# Fitting an antibody to the charged surface of HU-beta

How does an antibody grip a surface that is comfortable in water? The site considered here, on the bacterial DNA-binding protein HU-beta, has a helix studded with acidic side chains, a short loop, and a second helix bearing lysines. There is little exposed hydrocarbon, and any charge the binder covers needs compensation for the water it loses.

Target sequence: MTKTELVDNIAEKTGLTKKDSKQAVDAFLEVITDTLKSEATKDADERDKVQLIGFGSFEVRDRSARTGRNPQTGEELQIPARKVPAFKSGKGLKDAVNGDK

Starting antibody Fv: VH: EVQLQESGPSLVKPSQTLSLTCSVTGDSITNGHWSWIRKFPGNKLEYMGYILNSGNTYYHPSLKSRISITRDTSKNQHYLQLSSVTTEDTATYYCANNSLDYWGEGTLVTVSA VL: DIVLTQSPATLSVTPGDSVSLSCRASQSVDLFLHWYQQKSHESPRLLIKYASKLVSGIPSRFSGSGSGTDFTLSINSVETEDFGMYFCQQDFDELRTFGGGTKLEIK

Predicted complex (target, then binder):
């Protein structure tokens, strides 16, 4: 399912125009992105999540720096620490995927 | 498979009301949104309006004072009424689902004295 | 109203030619631009949804491209059954509109 198809389905479910549905979907994504961008500037223990009760949450996680080796040369290389956006599914979504509602 | 069929008079006099019926088979009209389109002489298409599954309607502004789209869910039909017609309303009238992938055969309506 | 302007108004071609039909919107319709074929004495037939998605059962010689305001329908190697009218249609805003059409005719 593409974003365009998602917008079309939302318009059908809500009775909104596709223009308004697109604006809503775009705003939803933008708010999540901006929130995670802001939370990424905080230490991990101070970060909040975007929680959607019954569905899941969006959060920023840390991935630690580590040392690896170049498989062609055998030379040691450094893999830097990074921050990753993540989605954690909630019980309602997990149950729905398994046929529970 | 969804099928649509237009019905109504082929000749209407000026100043009268054009009334058309769209009969839908293969699905309930409450499960979808339904449209009326017309094709003028000269191959011009006009999207006249539509009715949502909620019963809410939307109309082309040039027709808003003259058009009514209604439905009867017990008969699985939706209807077009266009009042105060003129010869400029002569066209082939189509009903369709809102995504326009299922169309009726169309019915030619001539407005003539 | 979002006005859709189709060009050219008429294309005269020989079977086997490849052609492109233009549709320009007066305002952005994002990807909510669809292409229809209408042959004589038939109802319109949907070819392309969302600017570029080929509808099931439509020959692969048809393709669409574009977004926003500028859209193109392409037919690679026109066949005799392809002659007729072609319309673009937008359903992005509350008022849904059709283009004026392009007639594809045999030379």
């Amino acid at each position: 399912m593409t974003k365009t198809e998602l917008v079309d389905n939302i318009a059908e479910k809500t009775g909104l125009t596709k223009k308004d549905s697109k604006q809503a979907v775009d705003a939803f994504l933008e708010v999540i992105t901006d929130t995670l961008k802001s939370e990424a500037t905080k230490d991990a223990d101070e970060r909040d999540k975007v929680q959607l009760i019954g569905f899941g949450s969006f959060e920023v996680r840390d991935r630690s720096a580590r040392t690896g080796r170049n498989p062609q040369t055998g030379e040691e290389l450094q893999i830097p620490a990074r921050k990753v956006p993540a989605f954690k599914s909630g019980k309602g979504l997990k149950d729905a995927v398994n046929g529970d509602k | 498979e969804v099928q649509l069929q237009e019905s109504g008079p082929s000749l209407v006099k000026p100043s009268q009301t054009l009334s058309l019926t769209c009969s839908v088979t293969g699905d309930s009209i409450t499960n979808g949104h339904w449209s009326w389109i017309r094709k003028f002489p000269g191959n011009k298409l006009e999207y006249m309006g539509y009715i949502l599954n909620s019963g809410n309607t939307y109309y082309h502004p040039s027709l808003k004072s003259r058009i009514s789209i209604t439905r009867d869910t017990s008969k699985n039909q939706h209807y077009l009424q266009l009042s105060s017609v003129t010869t400029e309303d002569t066209a082939t009238y189509y009903c369709a689902n809102n995504s326009l992938d299922y169309w009726g055969e169309g019915t030619l309506v001539t407005v003539s004295a | 109203d979002i006005v859709l302007t189709q060009s050219p108004a008429t294309l005269s071609v020989t079977p086997g030619d490849s052609v492109s039909l233009s549709c320009r919107a007066s305002q952005s319709v994002d990807l909510f631009l669809h292409w229809y074929q209408q042959k004589s004495h038939e109802s319109p037939r949907l070819l392309i949804k969302y600017a570029s998605k080929l509808v099931s059962g439509i020959p692969s010689r048809f393709s669409g491209s574009g977004s926003g305001t500028d859209f193109t329908l392409s037919i690679n190697s026109v066949e005799t059954e392809d002659f007729g009218m072609y319309f673009c249609q937008q359903d992005f805003d509350e008022l849904r509109t059709f283009g004026g059409g392009t007639k594809l005719e045999i030379k």

HC and LC mark the antibody's heavy and light chains, each numbered sequentially, and residues without a chain label belong to the target. Every step mutates the reference, meaning the best design so far. All structures and effects come from a prediction model, with no binding measurements behind them.

## 1. LC F32->M

LC F32, in CDR-L1, lies against T4, V7 and K18. Methionine here is predicted to be strongly deleterious, and the reference stands. The model cannot place the variant with confidence. A flexible chain probably makes a poor substitute for a flat ring that spans both helices.

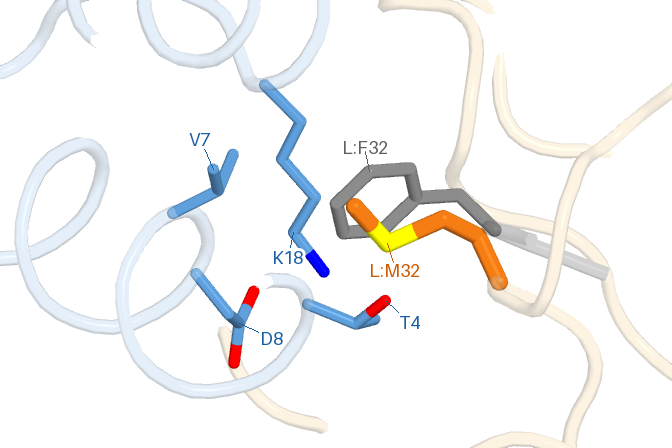
LC F32->M near T4, V7, D8 and K18, with the old side chain in gray, the new one in orange and target residues in blue. Here and below, any dashes link polar atoms that lie close in one sampled model; only those that persist from model to model count as bonds in the text.

## 2. HC H33->K

HC H33, in CDR-H1, only grazes E12. The mutation is predicted to be neutral and is not kept. Lysine does form a salt bridge with E12, but the pairing may only just repay the cost of desolvating and ordering a long side chain.

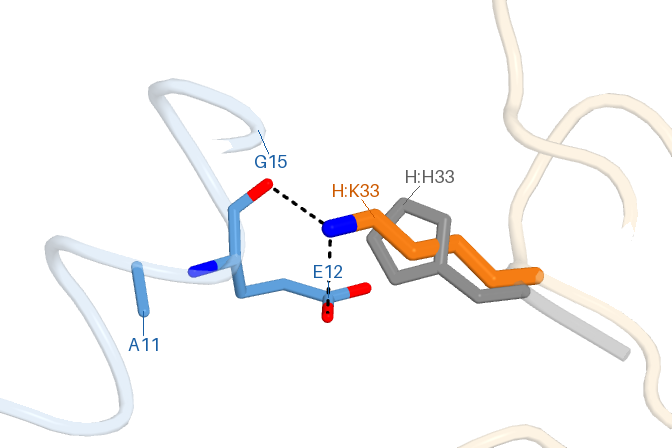
HC H33->K beside A11, E12 and G15.

## 3. LC L31->S

LC L31 rests on T4 from CDR-L1. The prediction for serine is neutral, so leucine stays. The smaller residue scarcely reaches T4, which suggests that this hydrophobic contact contributes little.

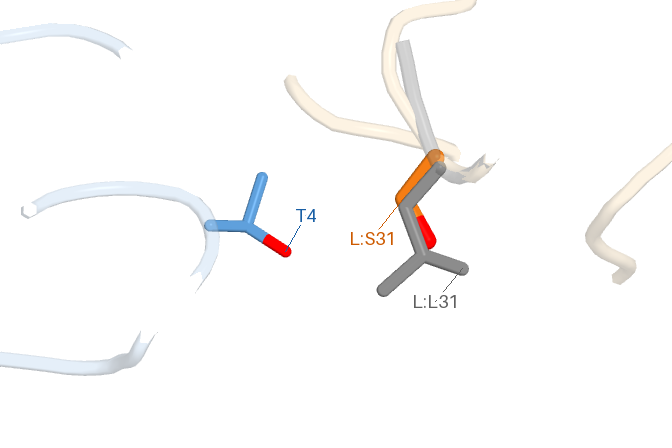
LC L31->S next to T4.

## 4. LC D91->S

LC D91, in CDR-L3, sits against K18 and forms a salt bridge with it. Serine is predicted to be highly deleterious and is discarded. No reliable pose emerges, plausibly because a short, uncharged hydroxyl cannot compensate the lysine as the carboxylate does.

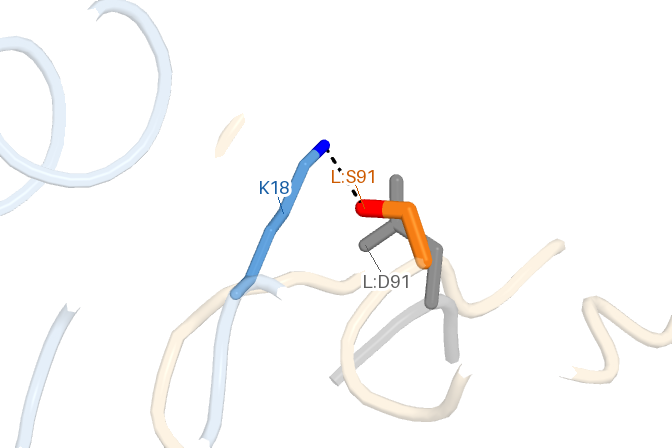
LC D91->S facing K18.

## 5. LC F92->Y

LC F92, also in CDR-L3, covers K18, K19 and K22, while its backbone hydrogen bonds to that of K19. Tyrosine comes out neutral in the prediction, leaving the reference as it is. It keeps the packing on K18 and K19, adds a backbone bond to K18 and loses touch with K22. Either ring seems able to lie along the lysines' hydrocarbon stems.

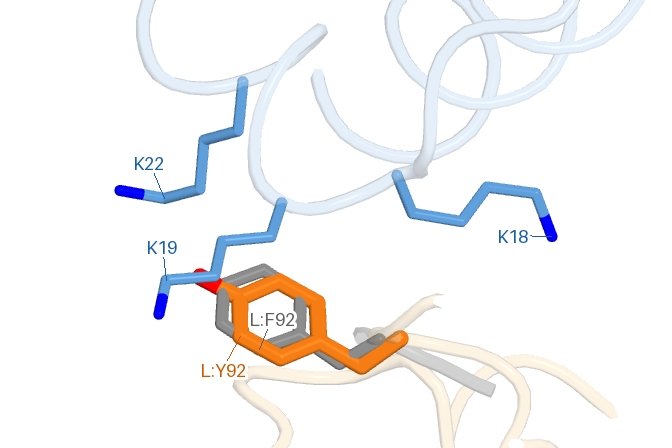
LC F92->Y among K18, K19 and K22.

## 6. HC G32->N + HC H33->Y + HC N98->L + LC E94->Q

HC G32 and HC N98 have no stable contact with the target, while HC H33 brushes E12 and LC E94 brushes T17. Together the mutations are predicted to be severely deleterious, and none is retained. The complex has no trustworthy pose. Such faint original contacts do not explain the loss, and no single mutation can be blamed.

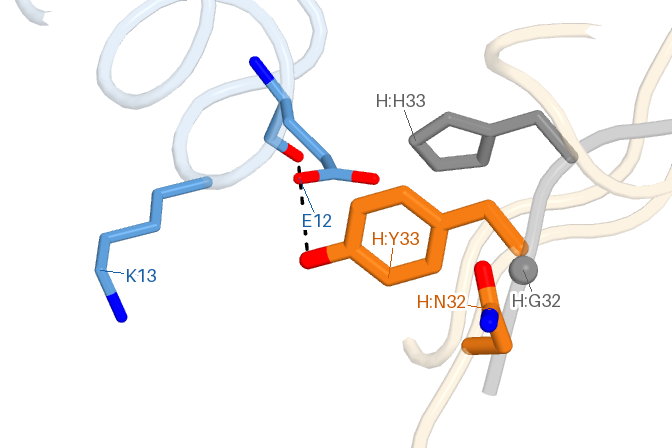
HC H33->Y and HC G32->N near E12 and K13.

## 7. HC S99->R

HC S99, in CDR-H3, makes no lasting contact with the target. Arginine is predicted to be beneficial, and this variant becomes the reference. The new side chain forms a salt bridge with D8, hydrogen bonds to N9 and lies against E12. Its length and broad, positive guanidinium group probably let it engage a stretch of acidic helix that serine cannot reach.

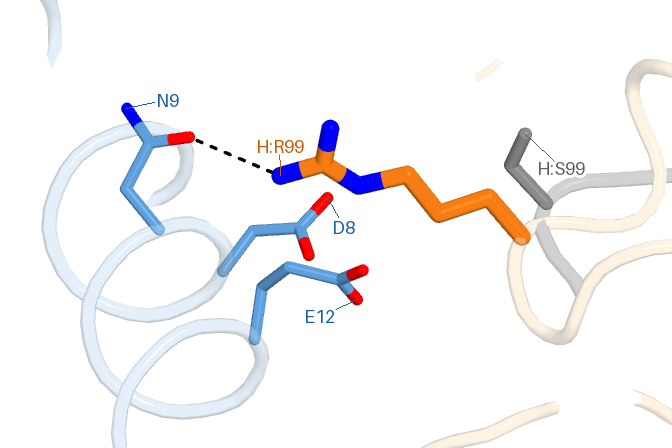
HC S99->R alongside D8, N9 and E12.

## 8. HC G32->P + HC R99->P + LC Y50->R + LC D91->F

HC G32 now skims E12, and HC R99 engages D8, N9 and E12. LC Y50, in CDR-L2, covers T4, E5 and D8 and hydrogen bonds to D8, while LC D91 pairs with K18. The predicted effect is strongly deleterious, so the set is dropped. No dependable pose is found. Losing salt bridges to both helices could be enough, though the prolines and the missing tyrosine may also matter.

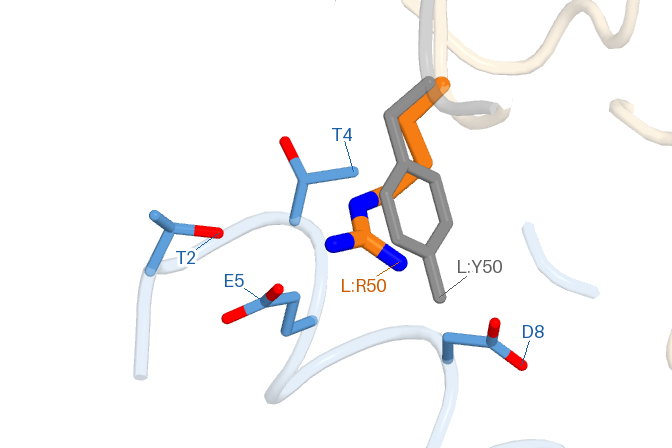
LC Y50->R overlaid on the reference pose, with T2, T4, E5 and D8.

## 9. HC L52->V + HC R99->S + LC F32->Y + LC F92->Y

HC L52, in CDR-H2, leans on G15, and HC R99 holds the acidic helix. LC F32 contacts T4, V7 and K18, and LC F92 contacts K18 and K19. This combination is predicted to be deleterious and is set aside. Both tyrosines preserve their packing, and LC Y32 adds a hydrogen bond to the T4 backbone, but HC V52 and HC S99 lose hold of the target. Undoing step 7 is the likeliest cause, though it is not isolated here.

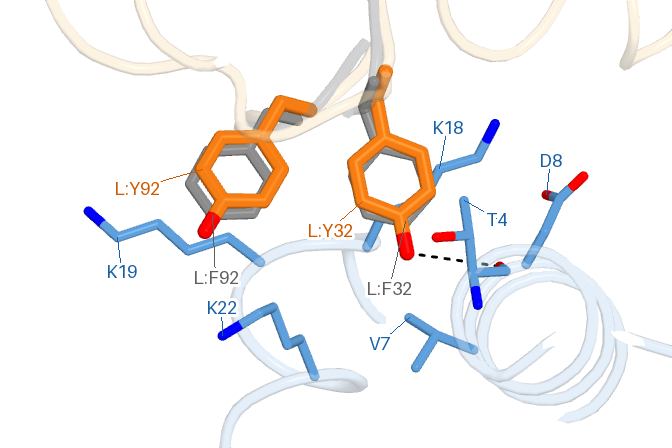
LC F32->Y and LC F92->Y with T4, V7, D8, K18, K19 and K22.

## 10. HC G32->Y + HC H33->L + LC F32->K + LC F92->W

HC G32 is at the edge of E12, and HC H33 now packs against that residue and bonds to its backbone. The rings of LC F32 and LC F92 both touch K18. The model predicts a heavily deleterious effect, and the reference is unchanged. With the pose unresolved, one suspect is LC K32, which removes the ring that mattered in step 1 and could put positive charge beside K18.

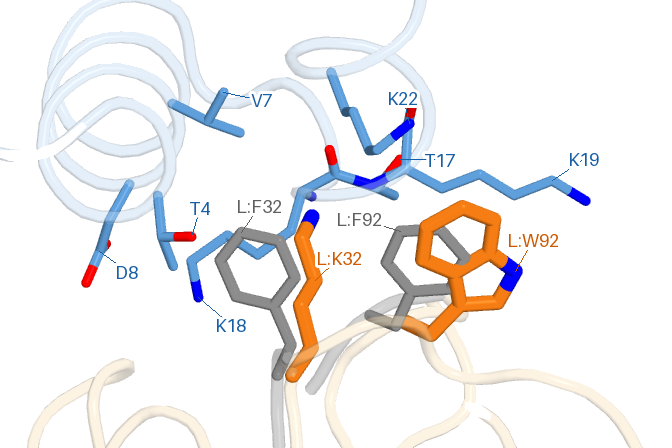
LC F32->K and LC F92->W overlaid on the reference pose, near T4, V7, K18, K19 and K22.

## 11. HC H33->N

HC H33 meets E12 through packing and a hydrogen bond to its backbone. Asparagine is predicted to be neutral and is not adopted. Its amide bonds to both the backbone and the side chain of E12, apparently an even trade for the ring's packing.

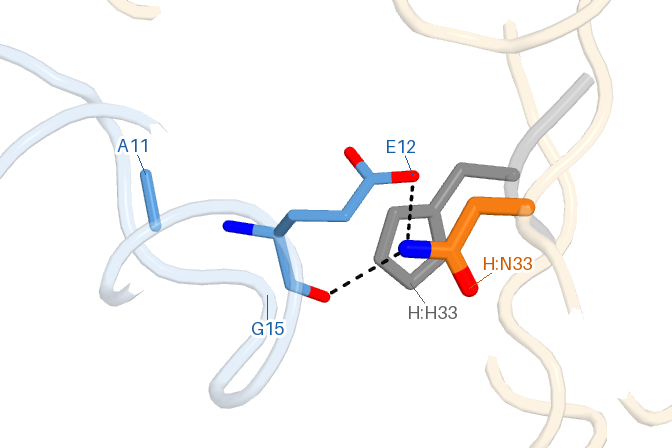
HC H33->N with A11, E12 and G15.

## 12. LC F92->A

LC F92 lies over K18 and K19 and makes backbone hydrogen bonds with both. Trimming it to alanine is predicted to be deleterious, so phenylalanine remains. The backbone bond to K19 survives, but the packing and the bond to K18 disappear. LC D30 gains a salt bridge with K22 and LC E94 settles against T17, yet these do not seem to replace a ring over the lysine stems.

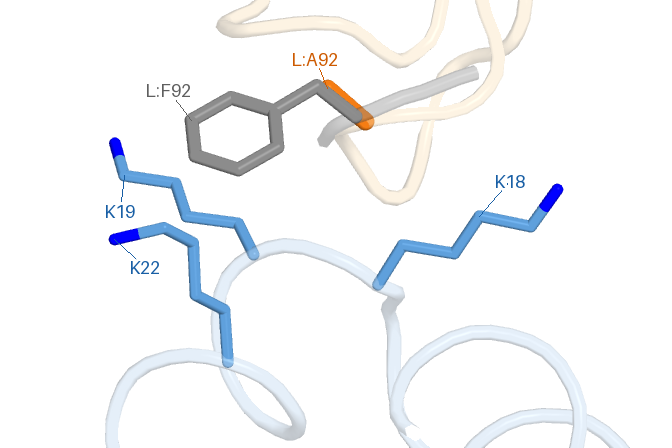
LC F92->A beside K18, K19 and K22.

## 13. LC D93->E

LC D93, in CDR-L3, lightly touches T17. Lengthening it has a neutral predicted effect and is not carried forward. Glutamate reaches K19 to form a salt bridge, but as in step 2, an extra ion pair brings no clear gain, perhaps because water competes well for both partners.

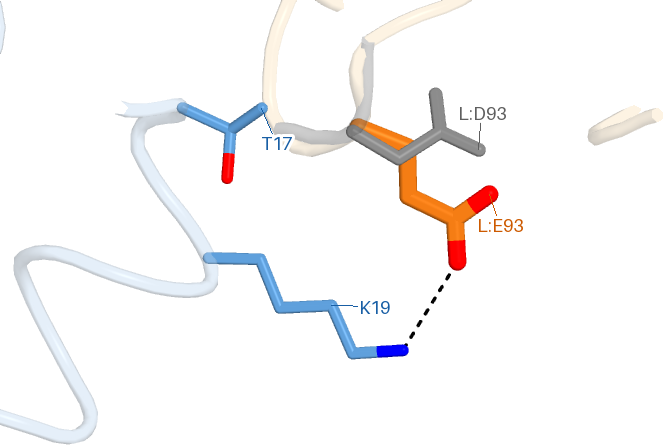
LC D93->E near T17 and K19.

## 14. HC L52->F + HC R99->G + LC D30->E + LC F92->Q

HC L52 contacts G15, HC R99 spans D8, N9 and E12, LC D30 rests on K22, and LC F92 covers K18 and K19. These mutations are predicted to be sharply deleterious as a group and are rejected. The model settles on no convincing pose. Removing both the arginine and the ring is a plausible cause, given steps 7 and 12.

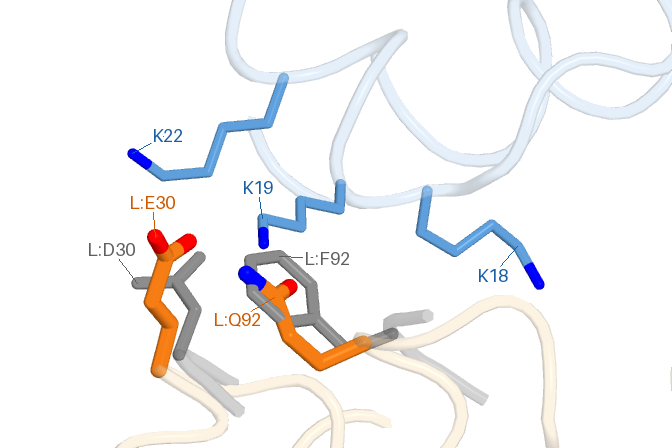
LC F92->Q and LC D30->E overlaid on the reference pose, with K18, K19 and K22.

## 15. LC R96->F

LC R96, in CDR-L3, holds its positive charge close to K18. Phenylalanine is predicted to be beneficial and enters the reference. It makes no persistent target contact itself, although LC F32 now also packs against D8. The gain probably comes from relieving repulsion near the lysine that LC D91 pairs with.

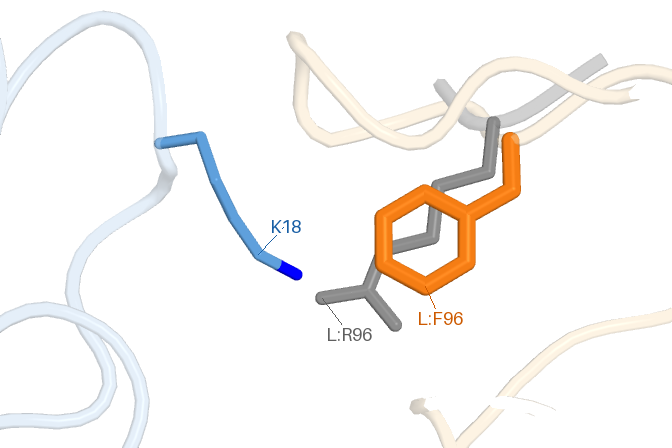
LC R96->F near K18.

## 16. HC H33->K + LC K49->R + LC D91->Y + LC F96->E

HC H33 contacts E12, the framework residue LC K49 grazes D8, LC D91 pairs with K18, and LC F96 stays clear of the target. The prediction is strongly deleterious, and all these positions stay as they were. No credible pose is obtained. HC K33 was tolerated alone in an earlier reference, whereas losing LC D91 was not, making the aspartate the leading suspect.

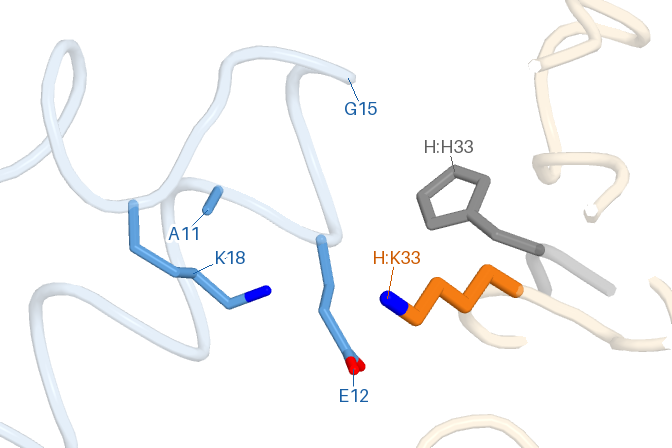
HC H33->K with A11, E12, G15 and K18.

## 17. HC N98->K

HC N98, in CDR-H3, has no consistent partner on the target. Lysine is predicted to be neutral, so the reference holds. It just reaches G15 and L16, while LC F32 loses its contact with D8 and LC F92 its backbone bond to K18. The added charge appears to find no acidic partner in this setting.

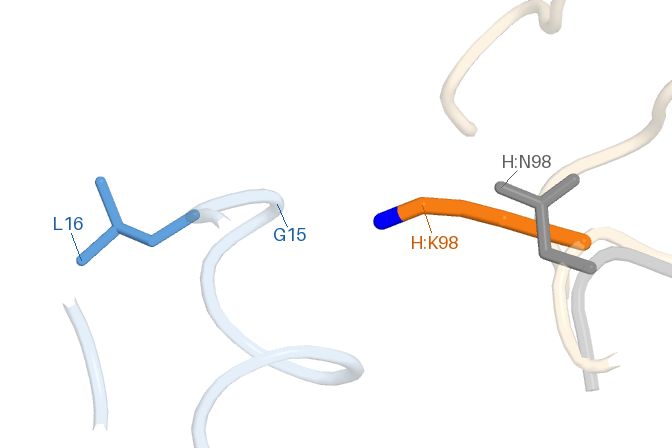
HC N98->K next to G15 and L16.

## 18. HC H33->N + HC L52->M + HC N98->K + LC F92->W

HC H33 contacts E12, HC L52 sits on G15, HC N98 lacks a partner, and LC F92 covers K18, K19 and K22. The combination is predicted to be beneficial and becomes the reference.

HC N33 bonds to the backbone and side chain of E12, and HC K98 now forms a salt bridge with E12. HC M52 keeps the contact with G15, and LC W92 lies across the same lysines. LC D30 gains a salt bridge to K22, and LC D91 a backbone hydrogen bond to K18. Less favorably, HC K98 is close to K18 and LC D91 is close to D8.

HC N33 and HC K98 were each neutral alone, so they may cooperate around E12, or the methionine or tryptophan may supply the gain. These variants cannot separate the possibilities.

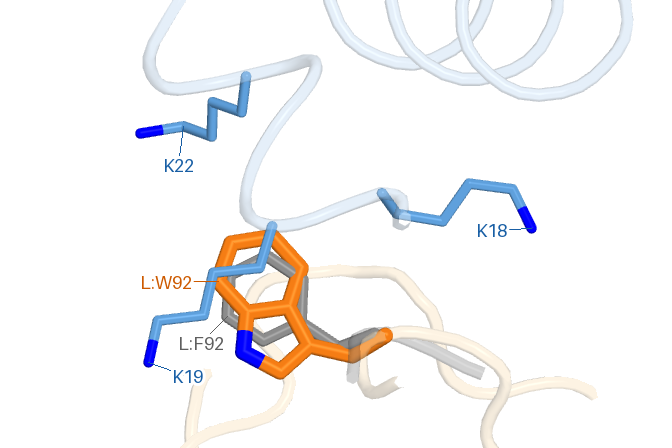
LC F92->W against K18, K19 and K22.

## What this surface asks of a binder

The best design is the one from step 18, carrying HC H33->N + HC L52->M + HC N98->K + HC S99->R + LC F92->W + LC R96->F. It is predicted to be far better than the start, with moderate confidence in its modelled interface.

Final sequence: VH: EVQLQESGPSLVKPSQTLSLTCSVTGDSITNGNWSWIRKFPGNKLEYMGYIMNSGNTYYHPSLKSRISITRDTSKNQHYLQLSSVTTEDTATYYCANKRLDYWGEGTLVTVSA VL: DIVLTQSPATLSVTPGDSVSLSCRASQSVDLFLHWYQQKSHESPRLLIKYASKLVSGIPSRFSGSGSGTDFTLSINSVETEDFGMYFCQQDWDELFTFGGGTKLEIK

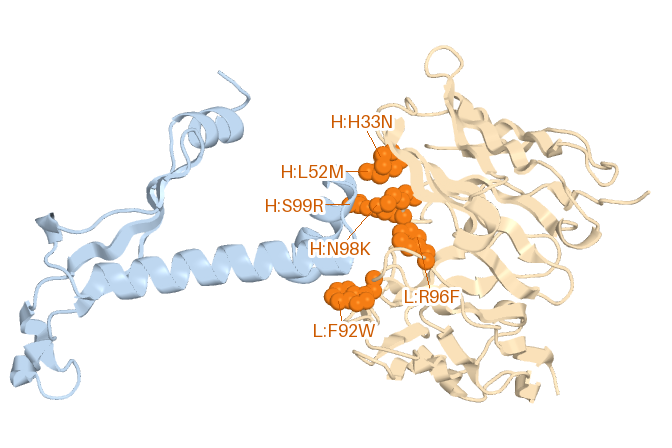
The final complex, with the target in pale blue, the binder in pale orange and the side chains that differ from the start as orange spheres.

The predictions favor meeting each charged patch with its opposite. On the acidic helix, arginine at HC 99 reaches D8, N9 and E12. On the basic side, aspartate at LC 91 pairs with K18, and every variant lacking it fares far worse.

They also favor aromatic rings at LC 32, across T4, V7 and K18, and at LC 92, along the lysine stems. LC Y50 on D8, LC K53 on E5 and LC D30 on K22 complete the modelled interface, as do HC N33 and HC K98 around E12 and HC M52 on G15, although their individual worth is unsettled.

The changes to avoid are giving up those rings, removing the HC 99 or LC 91 charge, and leaving arginine at LC 96 beside K18. Extra ion pairs are no guarantee of progress: those added singly at HC 33 and LC 93 are predicted to change little.